Client: A tryptophan in a loop stands out at this mostly helical site on a bacterial DUF2218 domain-containing protein. The binder is a nanobody, and both chains are numbered sequentially.

Target: MTTVRADVRTDTPARWAKQLASHLGRKLTQEETPSGPQVVMDGEHGSARCLMDTTRPDVLRLEVEGSSPEVAERLTHVVGSHLERFGQKAGLVVEWHTP

Starting nanobody: QVQLQESGGGLVQPGGSLRLSCAASGFSISDNSMYWVRQAPEKGLEWVSTIQARSGSTYYKDSVKGRFTVSRDNAKNTLYLQMNSLKPEDAAQYYCATIRFEGDDWDEYRGQGTQVTVSS

Here is the predicted structure of the unmutated complex.
């Protein structure tokens, strides 16, 4: 099991999470959780999910967890690139860490 | 049409340096965030570094900060990873990768990789 996390500082975490989930849901399975939306990416050899945790008002916490390290890495880049594109004017920074 | 080809890997001793290259074709690297990932044998893929589209802002995994530098040459459409003070744990197959957008759609791209081996 692979877990990667990014804490993205923002005054509007729920807005970014909604935009991310809506756009990614065109190709990925979208789900709701008590902590915020998440998306699921399925691969040939496993899957990964990204939780967009909006429980804190000043940070969007992105958590990627997967049974396939390859799918988890792919999802990490897909989510990060989308958020950087959406948040370019707002200066959003997505740095991934192993917690 | 889109292609990424890594090169510059090899065998070095601990403390040594290597410069990896990623030649891109079919798109402009300045318009896409580019990243380096790596995979050691029997291990998962690990993000190493990102250089953002347009701004060129760079980000690094904590364990490589201060040792690795990602850069690009837009005229040559080539991404680089300068790796200094190499450690045995840096040994891996290194890949460059990107996500390309067409309107509201997107596709993933990754090269075939180049091997970095660190041994005394």
């Amino acid at each position: 099991m692979t877990t990667v996390r990014a804490d993205v500082r923002t005054d509007t975490p729920a807005r970014w999470a909604k935009q991310l989930a809506s756009h990614l849901g065109r190709k990925l399975t979208q789900e709701e959780t008590p902590s915020g939306p998440q998306v699921v990416m399925d691969g040939e050899h496993g899957s990964a999910r990204c939780l967009m945790d909006t429980t804190r008002p000043d940070v969007l916490r992105l958590e990627v967890e997967g049974s396939s390290p390859e799918v988890a890495e792919r999802l990490t880049h897909v989510v990060g690139s989308h958020l950087e594109r959406f948040g370019q004017k707002a200066g959003l920074v997505v740095e991934w860490h192993t917690p | 049409q889109v292609q990424l080809q890594e090169s510059g890997g090899g065998l070095v001793q601990p403390g040594g340096s290597l410069r990896l290259s990623c030649a891109a074709s079919g798109f402009s690297i300045s318009d896409n965030s580019m990243y380096w990932v790596r995979q050691a044998p029997e291990k998962g893929l690990e993000w190493v570094s990102t250089i953002q589209a347009r701004s060129g802002s760079t980000y690094y995994k904590d364990s490589v900060k201060g040792r690795f530098t990602v850069s690009r040459d837009n005229a040559k459409n080539t991404l680089y990873l300068q790796m200094n003070s190499l450690k045995p744990e840096d040994a891996a197959q290194y890949y460059c990768a990107t996500i390309r957008f067409e309107g509201d759609d997107w596709d993933e791209y990754r090269g075939q990789g180049t091997q970095v081996t660190v041994s005394s």

Consultant: Every structure and outcome here is computed, with nothing measured in an assay. In the starting model, the nanobody's CDR3 reaches target residues including K27, R74, V78 and H82, while CDR1 and CDR2 meet the target's H77, E84 and E95.

Client: What does the substitution E108I do in CDR3?

Consultant: It is predicted to diminish binding sharply. The binder's E108 forms a salt bridge with target R74, and with isoleucine the nanobody cannot be placed reliably. That suggests the charge pair is an anchor.

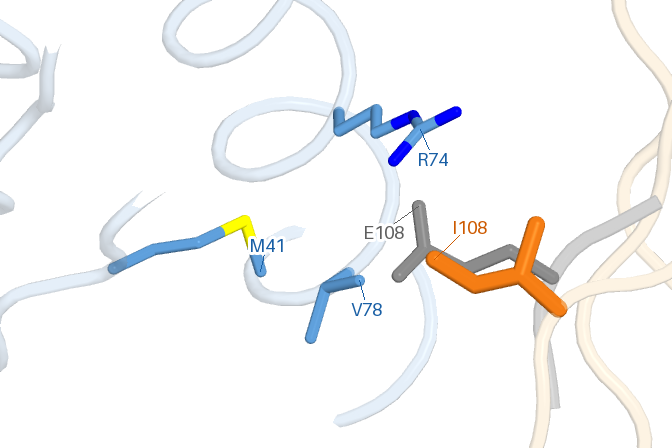
E108I beside target M41, R74 and V78, with the old side chain gray, the new one orange and target residues blue. Here and below, any dashes link polar atoms that lie close in one sampled model; the text follows the consensus of the predictions, so the two can differ.

Client: What about S28T and Y35Q in CDR1, together with D107N in CDR3?

Consultant: This variant is predicted to boost binding and becomes the running best. Q35 lies against target H77, as the tyrosine does, and adds a hydrogen bond to target E73. N107 gives up a salt bridge and only grazes target K27, while position 28 has no lasting contact either way. Elsewhere, the binder's K61 pairs with target E70 and its S57 bonds to target E95. This variant alone cannot tell us which substitution helps.

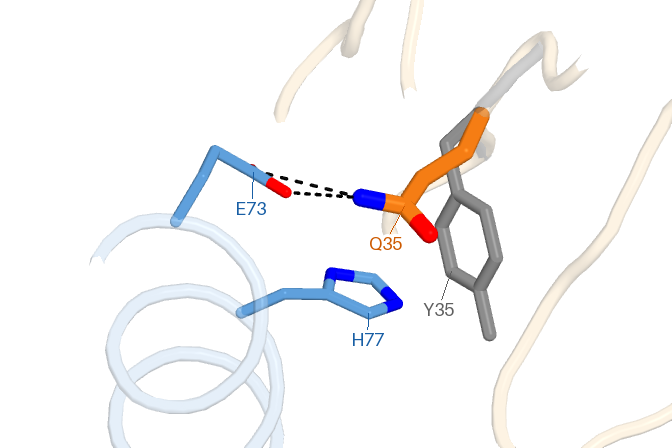
Y35Q with target E73 and H77, the old binder laid onto the new pose.

Client: Building on that, S55G in CDR2?

Consultant: Predicted binding falls, so serine stays. S55 only brushes target E95, but with glycine the pose shifts and the binder's Q35 loses its bond to target E73. Glycine may make the loop too flexible.

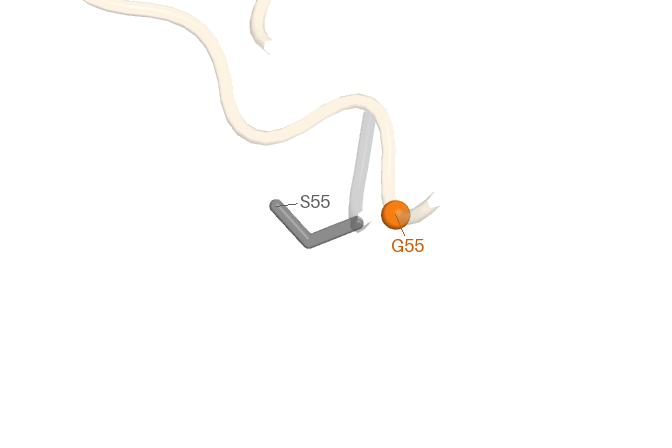
S55G, the old binder laid onto the new pose, with no target residue close enough to draw.

Client: And D104L in CDR3?

Consultant: Binding is predicted to hold about level, and the running best keeps aspartate. Both residues rest against target R26 and hydrogen bond to it through their backbone, which probably explains why the charge is dispensable.

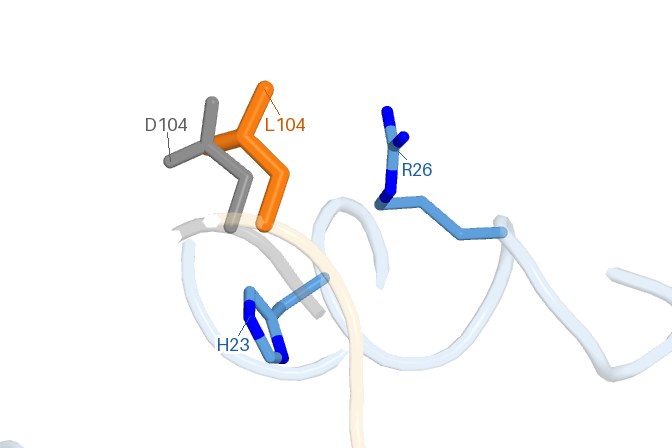
D104L with target H23 and R26.

Client: How does W106F fare in the same loop?

Consultant: A large loss of binding is predicted. The binder's W106 nestles against target K27, V78 and H82, bonding to H82 and, through its backbone, to K27. Phenylalanine yields no trustworthy pose. Its smaller ring, with no hydrogen bond donor, probably cannot fill the same role.

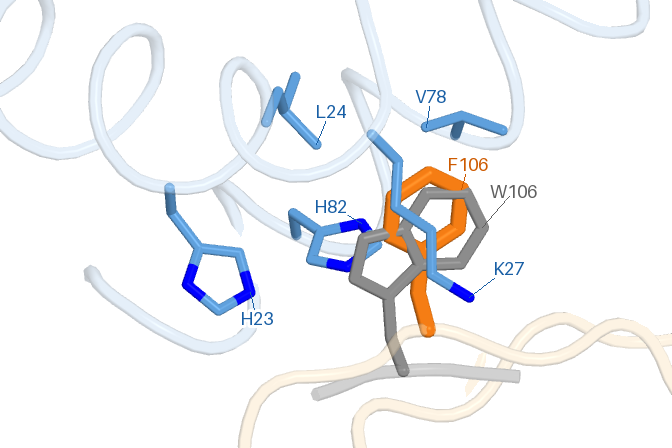
W106F among target H23, L24, K27, V78 and H82.

Client: What happens with Q52Y in CDR2?

Consultant: It is predicted to boost binding and is carried forward. Glutamine bonds to target E84 and the backbone of V94. Tyrosine instead spreads across target H77, G80, E84 and W96, the loop tryptophan, and hydrogen bonds to W96 and the backbone of T76. Having no side chain, G80 plausibly leaves room for the ring. The binder's S33 also switches its bond from target E84 to S81.

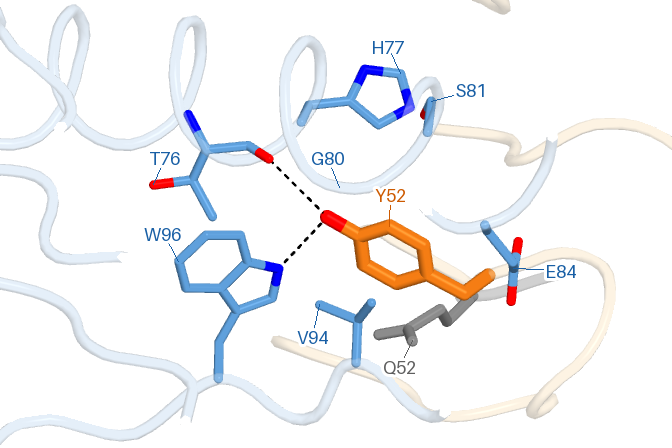
Q52Y with target T76, H77, G80, S81, E84, V94 and W96.

Client: Y59M, also in CDR2?

Consultant: That is predicted to diminish binding greatly. Y59 leans on target W96 and hydrogen bonds to its backbone and to target E95. Methionine still touches W96 but makes neither bond, so nonpolar contact alone seems insufficient here.

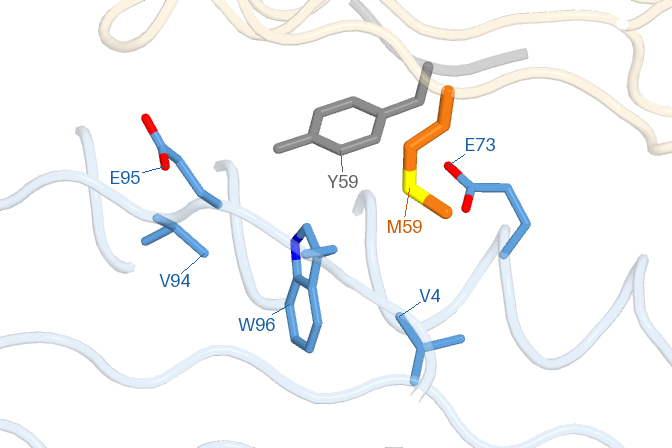
Y59M with target V4, E73, V94, E95 and W96.

Client: And R54P in that loop?

Consultant: Modelled binding drops steeply. The binder's R54 contacts target E84 and Q88, bonding to E84 through its own backbone and also to the backbone of Q88. Proline merely rests against Q88. It has no backbone NH to donate and restricts the loop's shape, either of which could account for the loss.

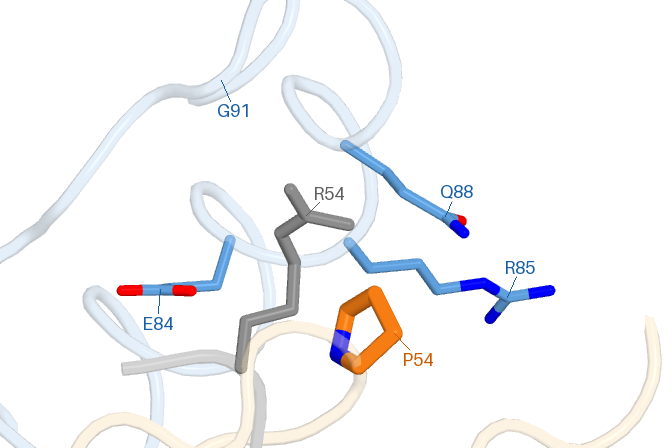
R54P with target E84, R85, Q88 and G91.

Client: Suppose S57H in CDR2 comes with F101E and D104W in CDR3.

Consultant: Together they are predicted to diminish binding severely. H57 loses serine's bond to target E95. E101 bonds to target H23 but leaves the patch that phenylalanine covers, target S81, H82 and R85. W104 stays against target R26 without the backbone bond. Uncovering that patch may be costly, but the effects cannot be separated.

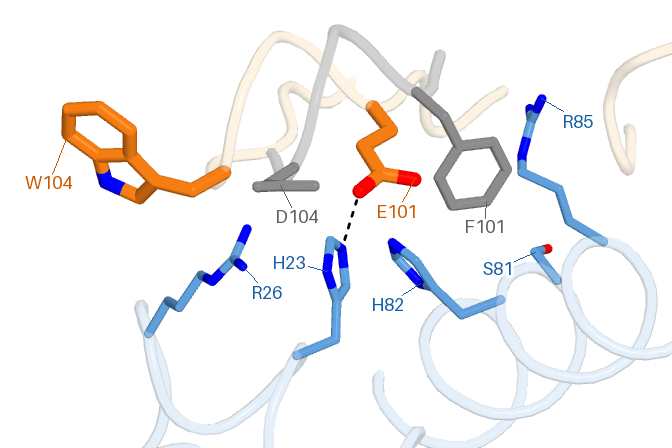
F101E and D104W with target H23, R26, S81, H82 and R85.

Client: What of Q35Y in CDR1 with D105N and N107D in CDR3?

Consultant: Predicted binding is far below the running best. The salt bridge to target K27 passes from binder position 105 to 107, and N105 bonds to target R26. Y35 still touches target H77 but lacks glutamine's hydrogen bonds to it and to E73. Any of these changes could contribute.

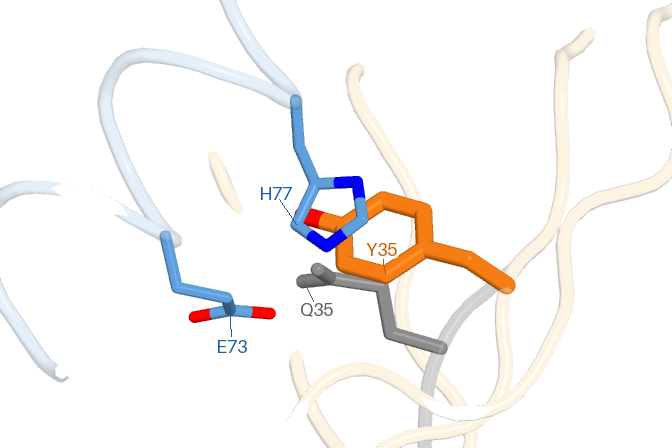
Q35Y with target E73 and H77.

Client: And Q35Y and N107D with E108D?

Consultant: This combination is also predicted to diminish binding heavily. D108 preserves the salt bridge to target R74, D107 hardly reaches target K27, and Y35 again lacks glutamine's bonds. The shared substitutions are suspects, though the shorter acid at 108 is not cleared.

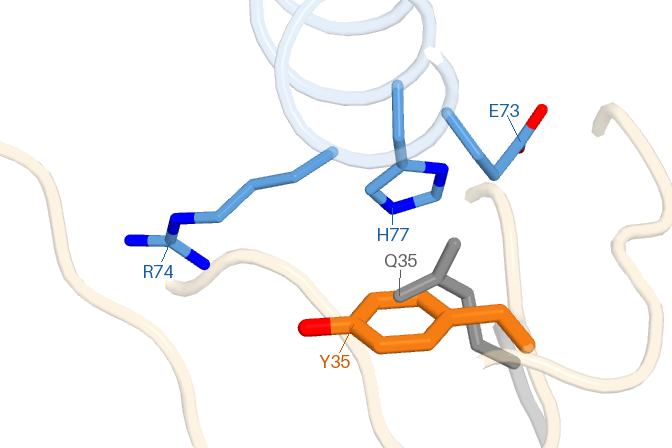
Q35Y with target E73, R74 and H77.

Client: What does R54L do in CDR2?

Consultant: It leaves predicted binding essentially unchanged, and arginine stays. Leucine retains the backbone bond to target E84 and the packing against E84 and Q88. Set beside proline, this suggests that the backbone matters more here than the positive charge.

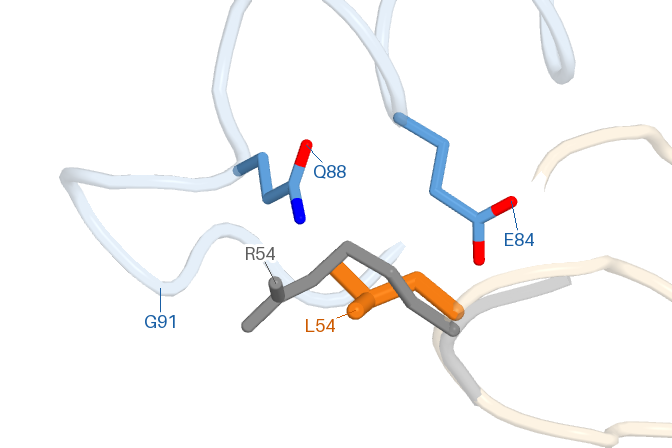
R54L with target E84, Q88 and G91.

Client: What about Q35Y by itself?

Consultant: Even alone, it is predicted to diminish binding sharply. Contact with target H77 survives, but the hydrogen bonds to E73 and H77 go, as does the bond from the binder's S33 to target S81. A slim amide apparently suits these polar partners better than a bulky ring. This substitution could explain both combined variants containing it.

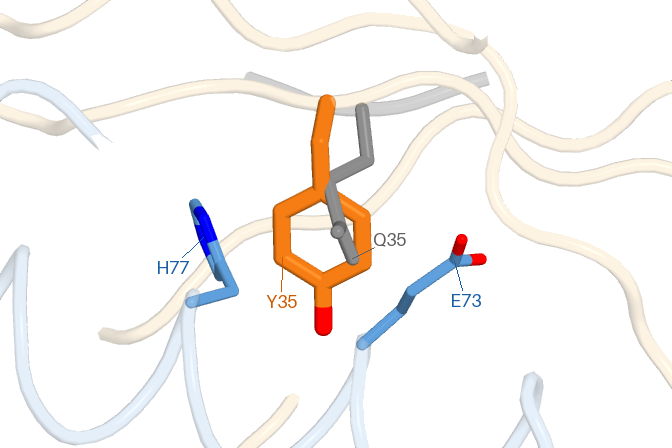
Q35Y beside target E73 and H77.

Client: And Y52L in CDR2?

Consultant: Binding is expected to weaken. Leucine only skims target E84, V94 and E95, giving up tyrosine's broad packing and its bonds to target T76 and W96. Being hydrophobic does not seem enough at this position.

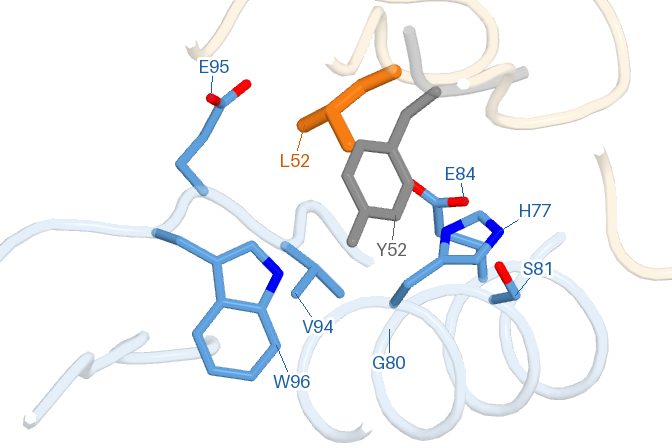
Y52L with target H77, G80, S81, E84, V94, E95 and W96.

Client: How about R100V in CDR3?

Consultant: This substitution is predicted to boost binding, giving a new running best. Neither residue has a steady contact with the target, so direct contacts don't explain it. Elsewhere, the binder's W106 gains target L24, its S55 bonds to target E84, and its S33 backbone bonds to target H77. Binder E46 no longer sits near the like charge of target E70, though Q35 loses its bond to target E73. Valine may act indirectly, by shaping the loop.

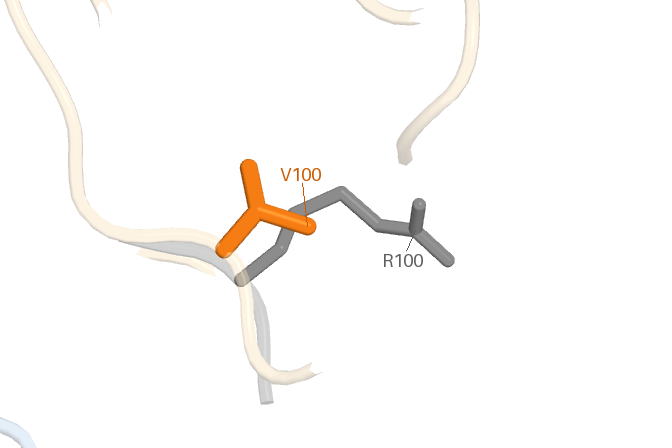
R100V, with no target residue close enough to draw.

Client: From there, S33T in CDR1?

Consultant: The prediction is diminished binding. Serine bonds to target S81 and, through its backbone, to target H77, whereas threonine only presses against H77. Its extra methyl group may spoil the geometry for those bonds.

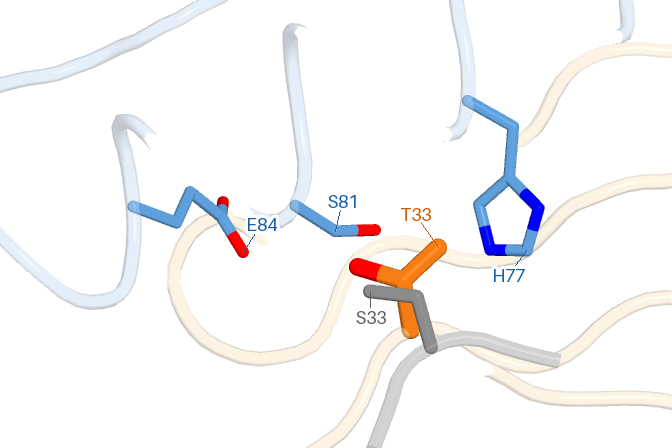
S33T with target H77, S81 and E84.

Client: What does Y52R do in CDR2?

Consultant: It is predicted to diminish binding greatly. Arginine forms a salt bridge with target E84 but loses tyrosine's contacts with T76, G80 and W96. The backbone bonds from binder R54 and S55 to E84 also vanish, so the new charge pair seems to displace more than it supplies.

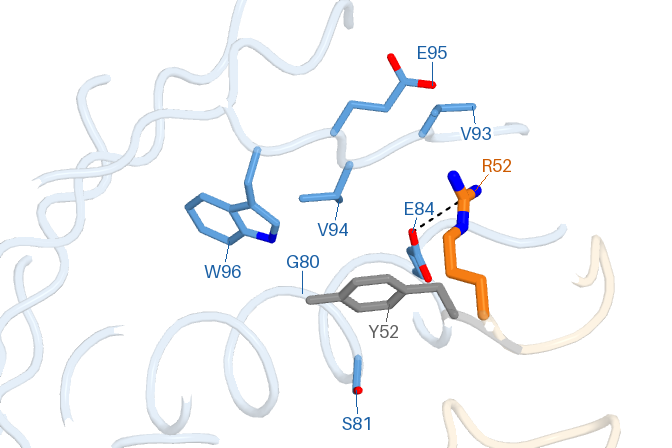
Y52R with target G80, S81, E84, V93, V94, E95 and W96.

Client: And I99Y in CDR3?

Consultant: Predicted binding falls a long way. Both side chains sit against target H77 and V78, so the contacts offer no explanation. The larger ring may simply fit poorly.

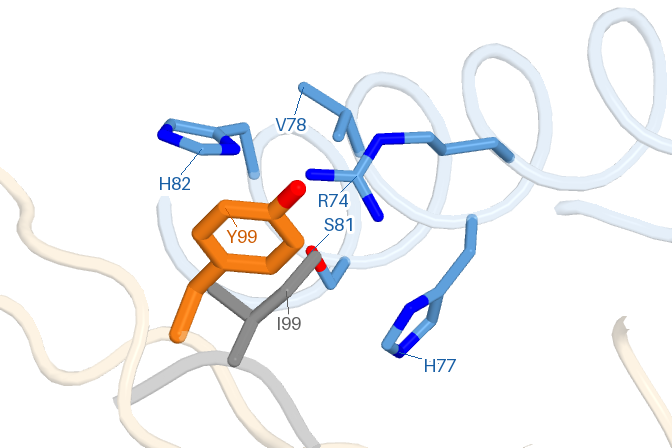
I99Y with target R74, H77, V78, S81 and H82.

Client: What about A53P in CDR2?

Consultant: It is predicted to diminish binding. Alanine's backbone bonds to target E84, while proline scarcely reaches it, and the binder's S55 loses its backbone bond there too. As at position 54, the missing NH is a likely cause.

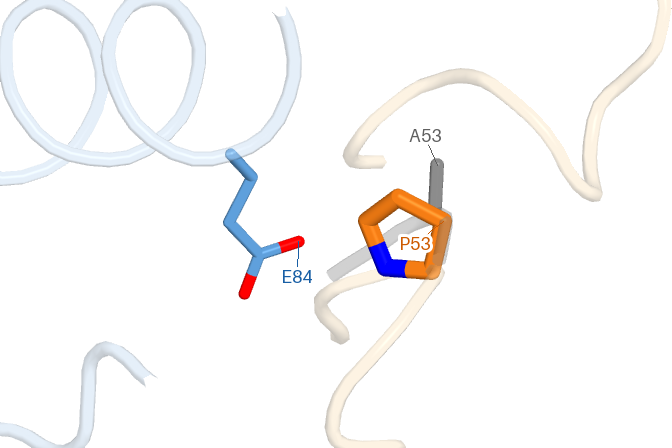
A53P with target E84.

Client: Which design comes out best overall?

Consultant: The one carrying S28T, Y35Q, Q52Y, R100V and D107N. Its interface is modelled with confidence, and it is predicted to bind far better than the start.

Final nanobody: QVQLQESGGGLVQPGGSLRLSCAASGFTISDNSMQWVRQAPEKGLEWVSTIYARSGSTYYKDSVKGRFTVSRDNAKNTLYLQMNSLKPEDAAQYYCATIVFEGDDWNEYRGQGTQVTVSS

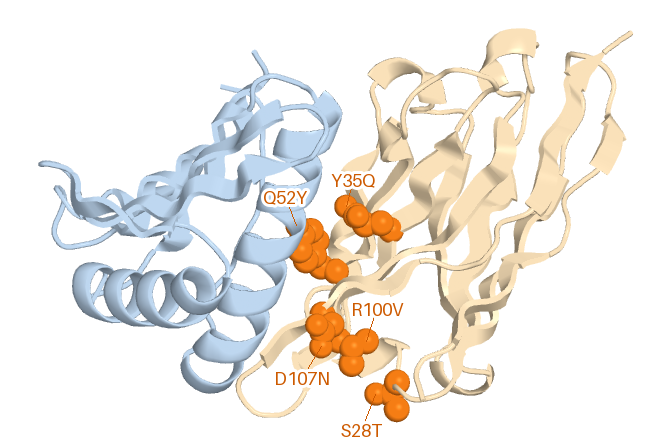
The whole final complex, with the target pale blue, the binder pale orange and side chains that differ from the start as orange spheres.

Client: So what does this target want from a binder?

Consultant: In CDR1, the predictions favor compact polar residues, serine at 33 and glutamine at 35, facing target S81 and H77. In CDR2, they favor tyrosines at 52 and 59, which both pack and hydrogen bond around target W96, and a backbone at 53 to 55 that can bond to target E84.

In CDR3, they favor isoleucine at 99 against target H77 and V78, tryptophan at 106 against target V78 and H82, and glutamate at 108 opposite target R74. Valine beats arginine at 100 without steady contact. The binder's F101 and D105 also sit in the interface, though no variant isolates them, while positions 54 and 104 tolerate leucine.

The predictions argue against proline at 53 or 54, glycine at 55, extra bulk at 33, 35 or 99, a smaller ring at 106 and a nonpolar residue at 108. They also disfavor giving up either CDR2 tyrosine, even for a salt bridge at 52.